Designing a helical minibinder against a bacterial acyltransferase domain

The binder covers a patch where nonpolar side chains from several helices are bordered by loops rich in charged residues. This surface belongs to a phospholipid/glycerol acyltransferase domain-containing protein from Actinomycetota. All structures and binding effects here are model predictions, not experimental findings.

Target sequence: MSFSGVATTRNLLGPLVRAAFRVHVTGAHYLPSHGGVLLIANHPGIADATILTAAAPRPVRVVSEAGALAGAWTALSAATGRIVVGEEDDAFDALRTAVEAVAAGDAVGMFPEGRLPSVDEPHRVAAMGAAYVQVRTGVPVVPVALLGTHGRRPTDPPAPRALIDVVFGQAFRLPAPADPLARGSIVDVAELLRQHLADHVATARARSGRVGLEELSTTRKDGGS

Starting binder, 63 residues: GKEKLIKKLERKIKRYKELKEKMERLLKIVEGTDDREKRLLYFIFKNYYQYKIDENEEEIKEL

In silico complex, binder last:
């Protein structure tokens, strides 16, 4: 996907996403306007790649599985230069493409925690892909909090007109590991990425006034009609 | 509805198990070589496919 094709498609996607949802973007200025950069975001909903792409202040190529969204949403999202994680013999082509894209000066988005983080076991293996891209490119990392993007069920998109916050955080850099091809180096960087993202998401959630809303209740009696 | 979704998730789990097994076989082949990047990538994707198995199995439990 060419840079100009991704930029043009994003201009169409933004208004459509904002028509479907009430999207509030904070910290857009933290994302560098050009140059290679890796965005890492939490992943509470099935529409997150589309929402991140639409909300970002520059073209972002998101690494994700083929989406569960249907119809025009899928086609429009695919035209944004999404990097699809394949299920075939070339399973790591997505990581190679992401490294090449970032090295060429593109912004690439990834979800190091996956969609269903386990409370019993951190899913740092999903972060290993992001760590690989970061270690191979050395680029700054921008954490992004996606709030309110879940549906009623894990497989549902957000409700129409759902209030969504997309919160960009301050870019950070990680020290280059001594041996970038060691498994331990990738695991360590993956854990650092997860820690930075978790801290950013917690801060964004606290500032948004959403603390406890998603954790405490599905139905409230104390203020309802 | 729910039955179709469960069957879809089960098909995904089966495919991810096949892919994980393929990564395990490839990892064994390259463990004895100097290709450190392939060793790293097969390790990463072996774990990624295990994560996808776990994710889809958990999703079925939530239904």
């Amino acid at each position: 996907m060419s840079f100009s094709g991704v930029a043009t498609t994003r201009n169409l996607l933004g208004p459509l996403v904002r028509a479907a949802f009430r999207v509030h973007v904070t910290g857009a200025h933290y994302l560098p306007s050009h140059g290679g950069v890796l965005l890492i975001a939490n992943h509470p909903g099935i529409a997150d790649a589309t929402i991140l792409t639409a909300a970002a202040p520059r073209p972002v190529r998101v690494v994700s599985e083929a989406g569960a969204l249907a119809g025009a949403w899928t086609a429009l999202s695919a035209a944004t230069g999404r990097i699809v994680v394949g299920e075939e013999d070339d399973a790591f082509d997505a990581l190679r493409t992401a490294v090449e894209a970032v090295a060429a000066g593109d912004a690439v988005g990834m979800f190091p925690e996956g969609r269903l983080p386990s409370v019993d076991e951190p899913h740092r293996v999903a972060a290993m892909g992001a760590a690989y891209v970061q270690v191979r490119t050395g680029v700054p990392v921008v954490p992004v909090a996606l709030l309110g993007t879940h549906g009623r069920r894990p497989t549902d998109p957000p409700a129409p007109r759902a209030l969504i916050d997309v919160v960009f955080g301050q870019a950070f850099r990680l020290p280059a590991p001594a041996d970038p091809l060691a498994r331990g180096s990738i695991v360590d960087v993956a854990e650092l990425l997860r820690q930075h993202l978790a801290d950013h998401v917690a801060t964004a959630r606290a500032r948004s006034g959403r603390v406890g809303l998603e954790e405490l209740s599905t139905t409230r009696k104390d203020g309802g009609s | 509805g729910k039955e179709k979704l469960i069957k879809k998730l089960e098909r995904k789990i089966k495919r991810y198990k096949e892919l994980k097994e393929k990564m395990e076989r490839l990892l064994k082949i390259v463990e004895g070589t100097d290709d450190r990047e392939k060793r790293l990538l097969y390790f990463i994707f072996k774990n990624y496919y295990q994560y996808k198995i776990d994710e889809n199995e958990e999703e079925i439990k939530e239904l």

The binder's second helix lies across target residues Phe92, Met128 and Tyr132, while its first helix passes Glu87. Each round makes substitutions in the template, the best design so far, and is judged against it. Substitutions always refer to the binder; residues given three-letter names are the target's unless stated otherwise.

Round 1 changes arginine 15 to lysine, glutamate 37 to glutamine and isoleucine 44 to alanine. The arginine pairs with Glu87, the glutamate bonds to Tyr132 and Arg136, and the isoleucine packs against Met128, Tyr132 and Ile186. Predicted engagement of the target wanes sharply, and no reliable binding arrangement emerges. Losing both a charge and nonpolar bulk near Tyr132 may be responsible.

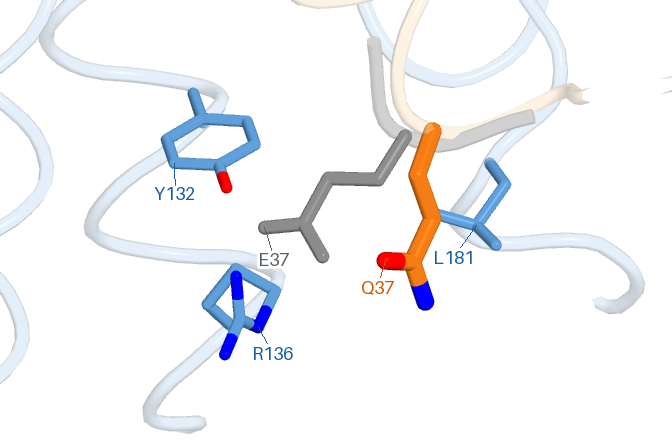
Glutamate 37 to glutamine, laid onto the template's pose near Tyr132 and Arg136, with the old side chain gray, the new one orange and target residues blue. Dashes in these pictures mark polar contacts in a single prediction; the text counts only contacts that most of the models share.

Round 2 changes leucine 5 to methionine and arginine 39 to lysine. The leucine rests on Thr155, and the arginine grazes Arg183. The predicted effect is that binding gets neither stronger nor weaker. Neither replacement holds a steady contact, suggesting that the original contacts contribute little.

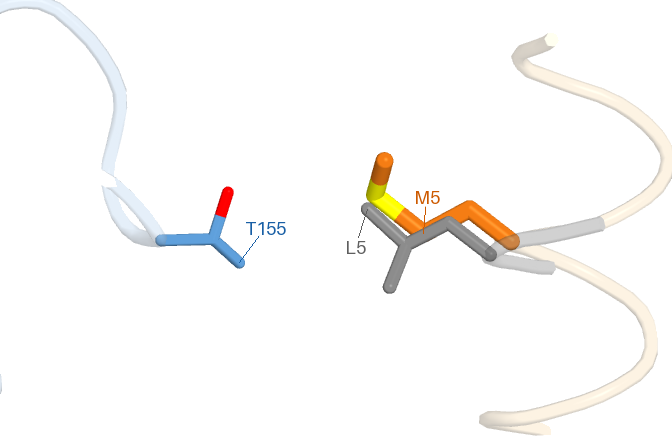
Leucine 5 to methionine, shown with Thr155.

Round 3 changes arginine 15 to lysine, lysine 22 to glutamate and phenylalanine 43 to leucine. The arginine pairs with Glu87, the lysine has no steady partner, and the phenylalanine lies against Met128 and Arg183. The computed result is a large loss relative to the template. The binder docks differently, with the new lysine on Pro122, the leucine on Leu181 and the glutamate near Asp89. Repulsion between those acids and the missing aromatic ring could both contribute.

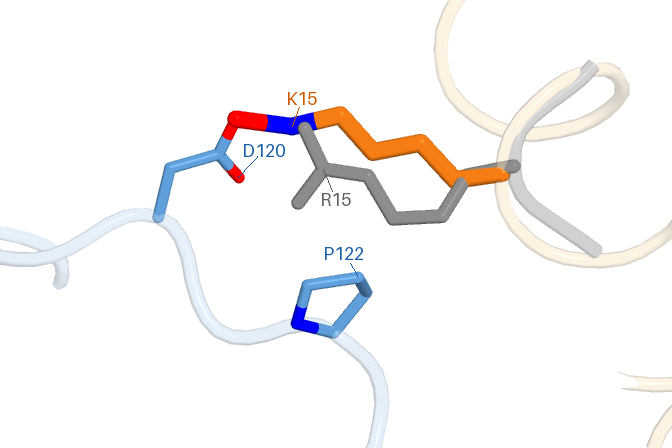
Arginine 15 to lysine near Asp120 and Pro122, with the old binder laid onto the new pose.

Round 4 changes tyrosine 16 to serine, arginine 36 to threonine and phenylalanine 43 to glutamine. The tyrosine hydrogen-bonds to Glu65, the arginine pairs with Asp179 and touches Leu181, and the phenylalanine covers Met128 and Arg183. Modelled engagement falls steeply. The binder shifts, the serine and threonine find no partners, and the glutamine moves to Leu181. The binder's Leu40 also loses most of its packing, so several supports appear to give way together.

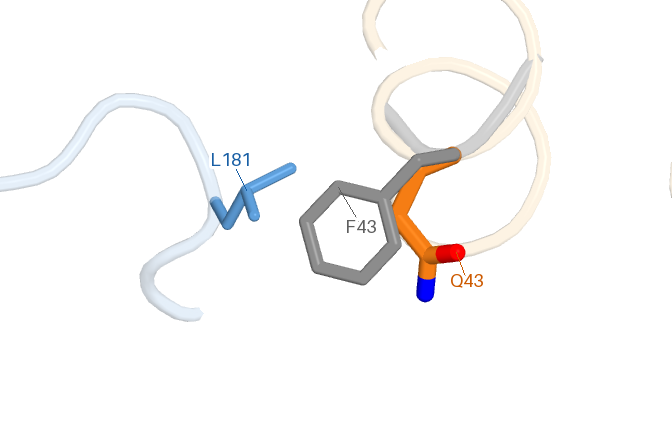
Phenylalanine 43 to glutamine near Leu181, with the old binder laid onto the new pose.

Round 5 changes tyrosine 48 to tryptophan and glutamate 58 to glutamine. The tyrosine hydrogen-bonds to Glu65, while the glutamate has no lasting contact. Binding is expected to stay about the same, so the template is unchanged. The tryptophan lies against Glu65 and Ala126, perhaps offsetting lost hydrogen bonds to Glu65 and the Arg115 backbone.

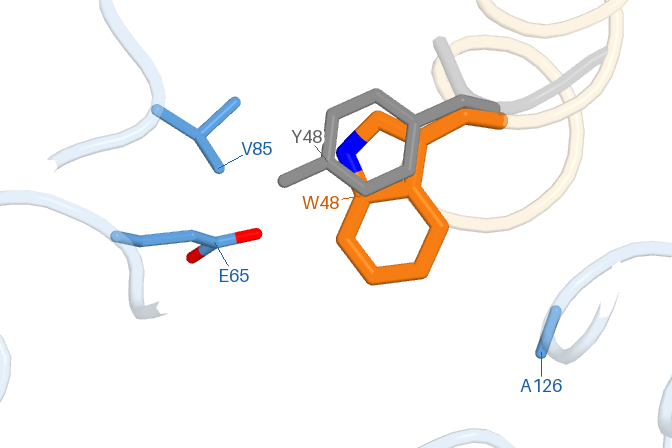
Tyrosine 48 to tryptophan, shown with Glu65, Val85 and Ala126.

Round 6 changes lysine 8 to glutamate, phenylalanine 43 to tryptophan and tyrosine 48 to tryptophan. The lysine has no steady partner, the phenylalanine meets Met128 and Arg183, and the tyrosine bonds to Glu65. The prediction is a gain over the template, and all three substitutions are carried forward. Tryptophan 43 keeps the same partners, and tryptophan 48 rests on Ala126. Since the latter brings no gain in round 5 and glutamate 8 makes no steady contact, the broader ring at 43 is a plausible, though not isolated, cause.

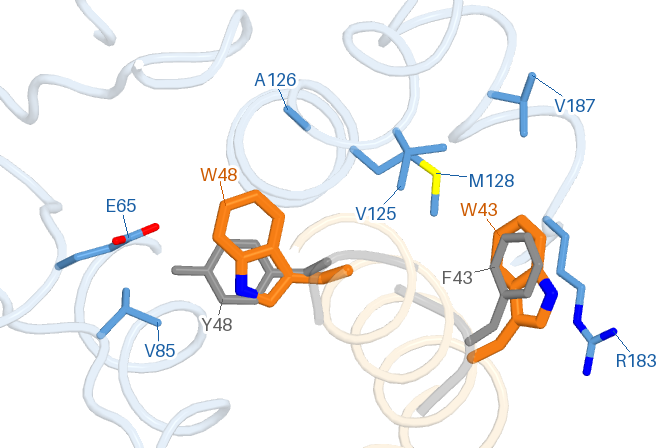
Tryptophans replacing phenylalanine 43 and tyrosine 48, shown with Glu65, Ala126, Met128 and Arg183.

Round 7 changes leucine 40 to phenylalanine, tyrosine 49 to glutamate and glutamate 62 to lysine. The leucine sits among Tyr132, Leu181, Arg183 and Ile186, the tyrosine brushes Ala91, and the glutamate has no partner. Predicted engagement drops drastically, with no dependable placement of the binder. A rigid ring may not fit the leucine's enclosed site, although the charge changes could also matter.

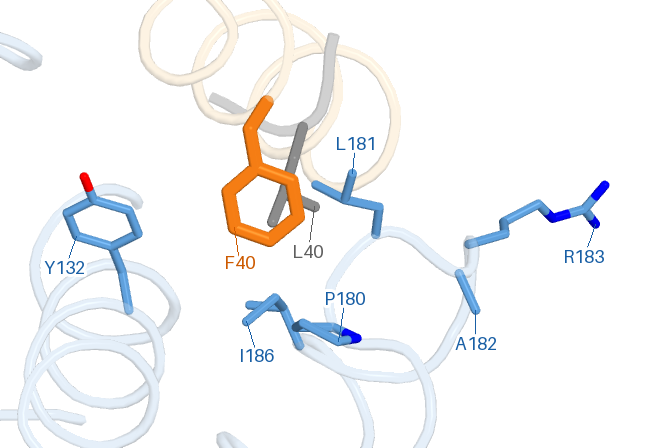
Leucine 40 to phenylalanine, shown with Tyr132, Leu181, Arg183 and Ile186.

Round 8 changes leucine 19 to lysine, arginine 39 to glutamate and leucine 40 to tryptophan. Leucine 19 touches Glu87, the arginine skims Arg183, and leucine 40 occupies the site beside Tyr132. Binding is predicted to get much weaker, and again the binder cannot be placed with confidence. Both aromatic replacements at 40 accompany this result, which suggests limited room there.

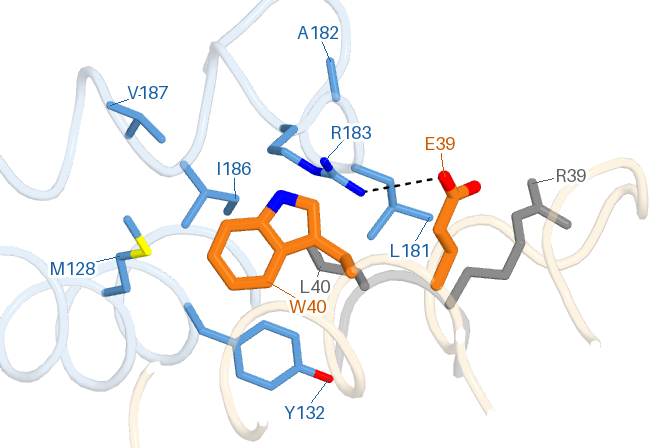
Leucine 40 to tryptophan and arginine 39 to glutamate, shown with Tyr132, Leu181, Arg183 and Ile186.

Round 9 changes lysine 38 to asparagine and glutamate 58 to glutamine. The lysine just reaches Arg96, and the glutamate has no steady contact. The computed result is a gain, and this variant becomes the template. The asparagine hydrogen-bonds to Arg96, and the glutamine settles against Leu116. Replacing a positive charge beside an arginine with a neutral hydrogen-bond acceptor probably helps, though the glutamine may share the credit.

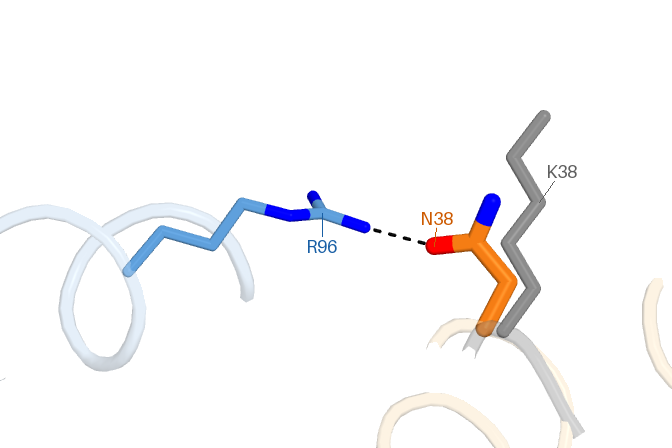
Lysine 38 to asparagine, shown with Arg96.

Round 10 changes glutamate 24 to isoleucine, aspartate 34 to isoleucine and aspartate 54 to leucine. Only aspartate 54 touches the target, lightly, at Leu116. Modelled engagement persists essentially unchanged, and the template stays. The leucine merely grazes Val119 and Glu121, and the isoleucines find no partners, so the added nonpolar surface probably goes unused.

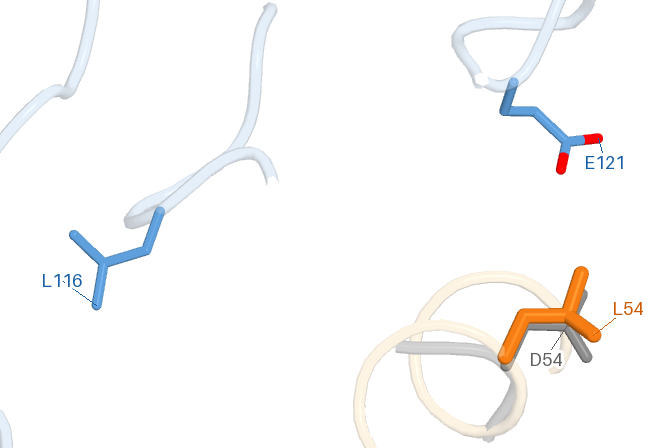
Aspartate 54 to leucine, shown with Leu116 and Glu121.

Round 11 changes lysine 12 to alanine and isoleucine 44 to methionine. The lysine brushes Glu87, and the isoleucine contacts Met128, Tyr132 and Ile186. Binding is expected to weaken. The methionine misses Ile186, and the first helix loses salt bridges to Glu87 and Asp89. A branched side chain may fill this site better, but the loosened first helix could equally explain the loss.

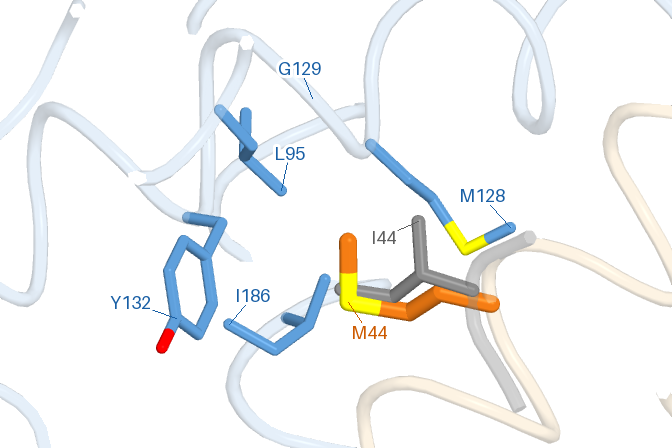
Isoleucine 44 to methionine, shown with Met128, Tyr132 and Ile186.

Round 12 changes leucine 19 to tryptophan, arginine 36 to isoleucine and asparagine 47 to leucine. The leucine touches Glu87, the arginine meets Asp179 and Leu181, and the asparagine lies against Val125 and Met128. The prediction is a large loss. Leucine 47 keeps the same partners, and the tryptophan spreads across Glu87, Glu88 and Asp89, but salt bridges to Glu87, Asp89 and Asp179 disappear. Extra packing seems a poor exchange for charge pairing on these acidic loops.

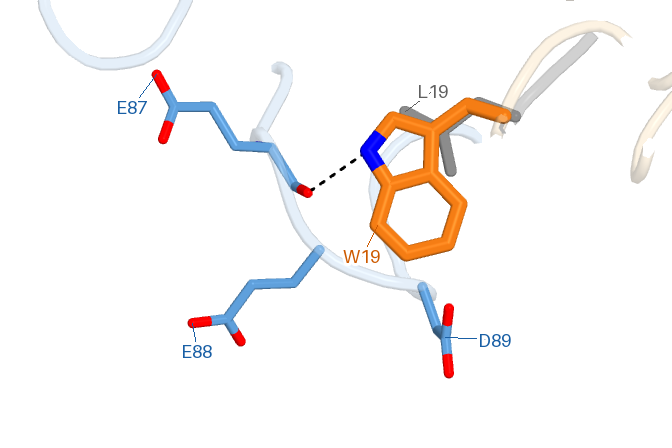
Leucine 19 to tryptophan, shown with Glu87, Glu88 and Asp89.

Round 13 changes arginine 11 to asparagine and tryptophan 43 to glutamine. The arginine pairs with Glu87, and the tryptophan covers Met128 and Arg183. Predicted engagement wanes greatly. The asparagine has no partner, and the glutamine meets Leu181 in a different docking arrangement. Every variant lacking an aromatic ring at 43 has moved, suggesting that the ring holds the binder in register.

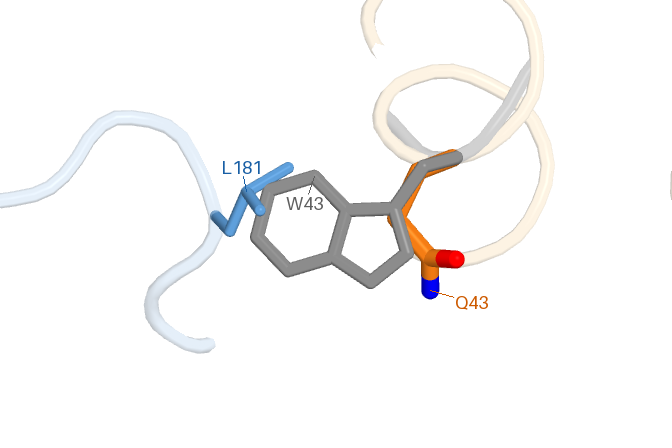
Tryptophan 43 to glutamine near Leu181, with the old binder laid onto the new pose.

Round 14 changes arginine 11 to tryptophan, tyrosine 51 to histidine and aspartate 54 to glutamate. The arginine pairs with Glu87, and the aspartate grazes Leu116. The tyrosine hydrogen-bonds to the backbone of Arg115 and Leu116 and packs against Leu116 and Val125. The predicted effect is that binding gets weaker. The histidine retains only Val125, probably being too short to reach the backbone, while the first helix loses its packing against Glu87.

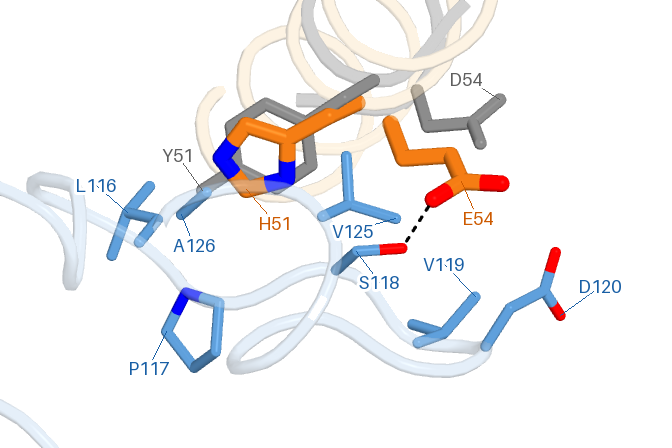
Tyrosine 51 to histidine and aspartate 54 to glutamate, shown with Leu116, Val119 and Val125.

Round 15 changes arginine 36 to glutamate and asparagine 38 to tyrosine. The arginine pairs with Asp179 and touches Leu181, and the asparagine bonds to Arg96. The computed result is a loss relative to the template. The glutamate places a like charge beside Asp179, while the tyrosine meets Phe92 and gives up the Arg96 bond. Other contacts with Arg96 vanish too, so both substitutions may be costly.

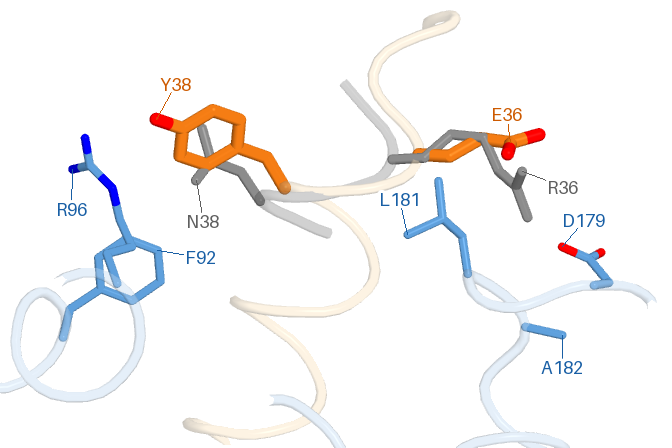
Arginine 36 to glutamate and asparagine 38 to tyrosine, shown with Phe92, Arg96, Asp179 and Leu181.

Round 16 changes arginine 11 to methionine and lysine 52 to arginine. The original residues form salt bridges with Glu87 and Glu65, respectively. Modelled engagement declines. The new arginine preserves the Glu65 bridge, whereas the methionine finds no partner, making the lost charge at 11 the likelier cause.

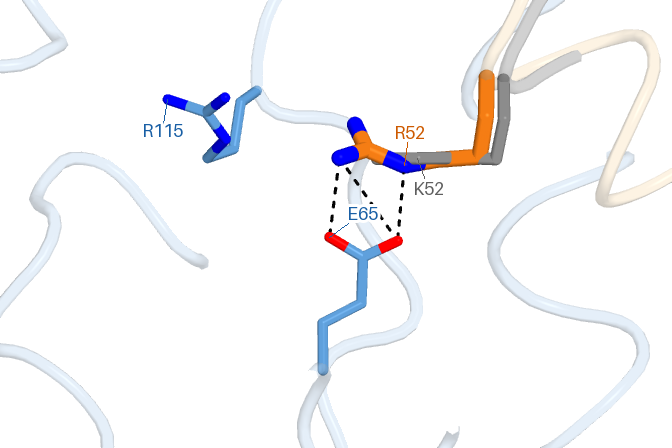
Lysine 52 to arginine, shown with Glu65 and Arg115.

Round 17 changes glycine 1 to serine and aspartate 54 to leucine. The glycine has no steady contact, and the aspartate brushes Leu116. Binding is expected to be neither stronger nor weaker, so the template stays. The leucine touches Leu116 just as lightly, consistent with a peripheral position.

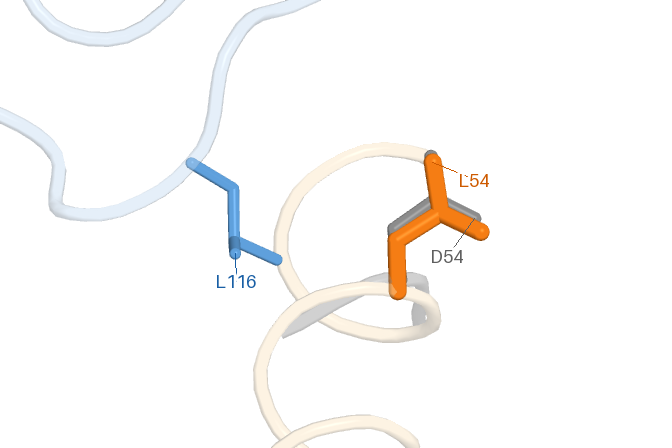
Aspartate 54 to leucine, shown with Leu116.

Round 18 changes tyrosine 51 to isoleucine and aspartate 54 to glutamate. The tyrosine contacts Arg115, Leu116 and Val125, and the aspartate skims Leu116. The prediction is a loss. The isoleucine keeps only Val125, and the glutamate has no partner. The missing backbone hydrogen bonds are a likely reason, although the glutamate accompanies both replacements at 51 and cannot be ruled out.

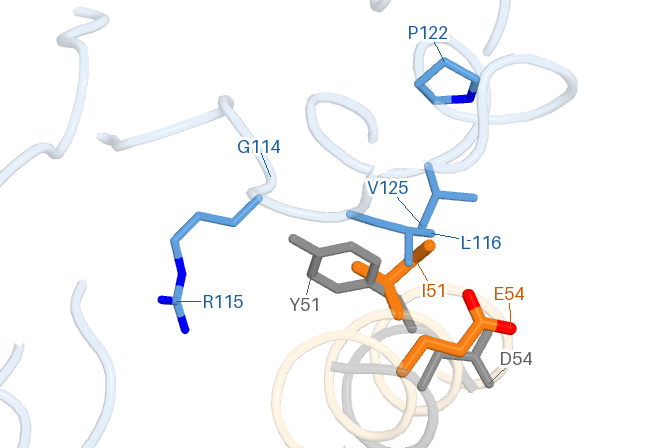
Tyrosine 51 to isoleucine and aspartate 54 to glutamate, shown with Arg115, Leu116 and Val125.

The best design is the template from round 9, carrying Glu8, Asn38, Trp43, Trp48 and Gln58. It is predicted to bind far better than the starting binder, with a confidently modelled interface.

Final sequence: GKEKLIKELERKIKRYKELKEKMERLLKIVEGTDDRENRLLYWIFKNWYQYKIDENEQEIKEL

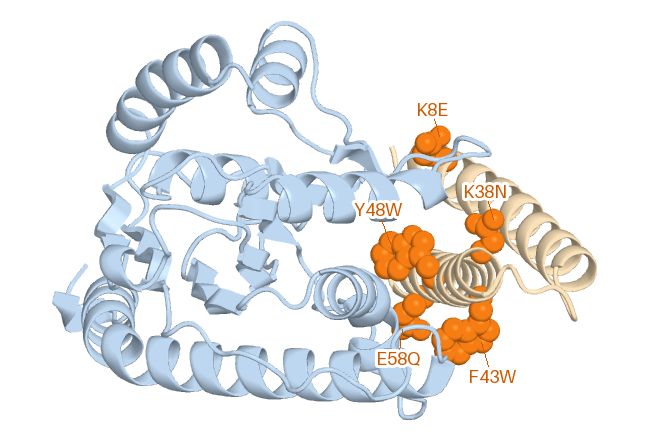
The final complex, with the target pale blue, the binder pale orange and side chains that differ from the start as orange spheres.

The predictions favor a closely fitted nonpolar core on the binder's second helix. That means leucine at 40 and isoleucine at 44 against Tyr132 and Ile186, and a large aromatic ring at 43 over Met128 and Arg183. The binder's Leu41, Tyr42 and Phe45, never varied, cover the area around Phe92 and Leu95, and either tyrosine or tryptophan serves at 48.

Around this core, the predictions favor complementary polar groups: arginines at 11 and 15 for Glu87 and Asp89, arginine at 36 for Asp179, and a positive charge at 52 for Glu65. Glutamate at 37 suits Arg96 and Arg136, asparagine at 38 suits Arg96, and tyrosine at 51 reaches the Arg115 and Leu116 backbone. Because substitutions come in groups, these preferences remain inferences. They argue against aromatic bulk at 40, losing the ring at 43, placing acids beside Asp89 or Asp179, and trading salt bridges for nonpolar contact.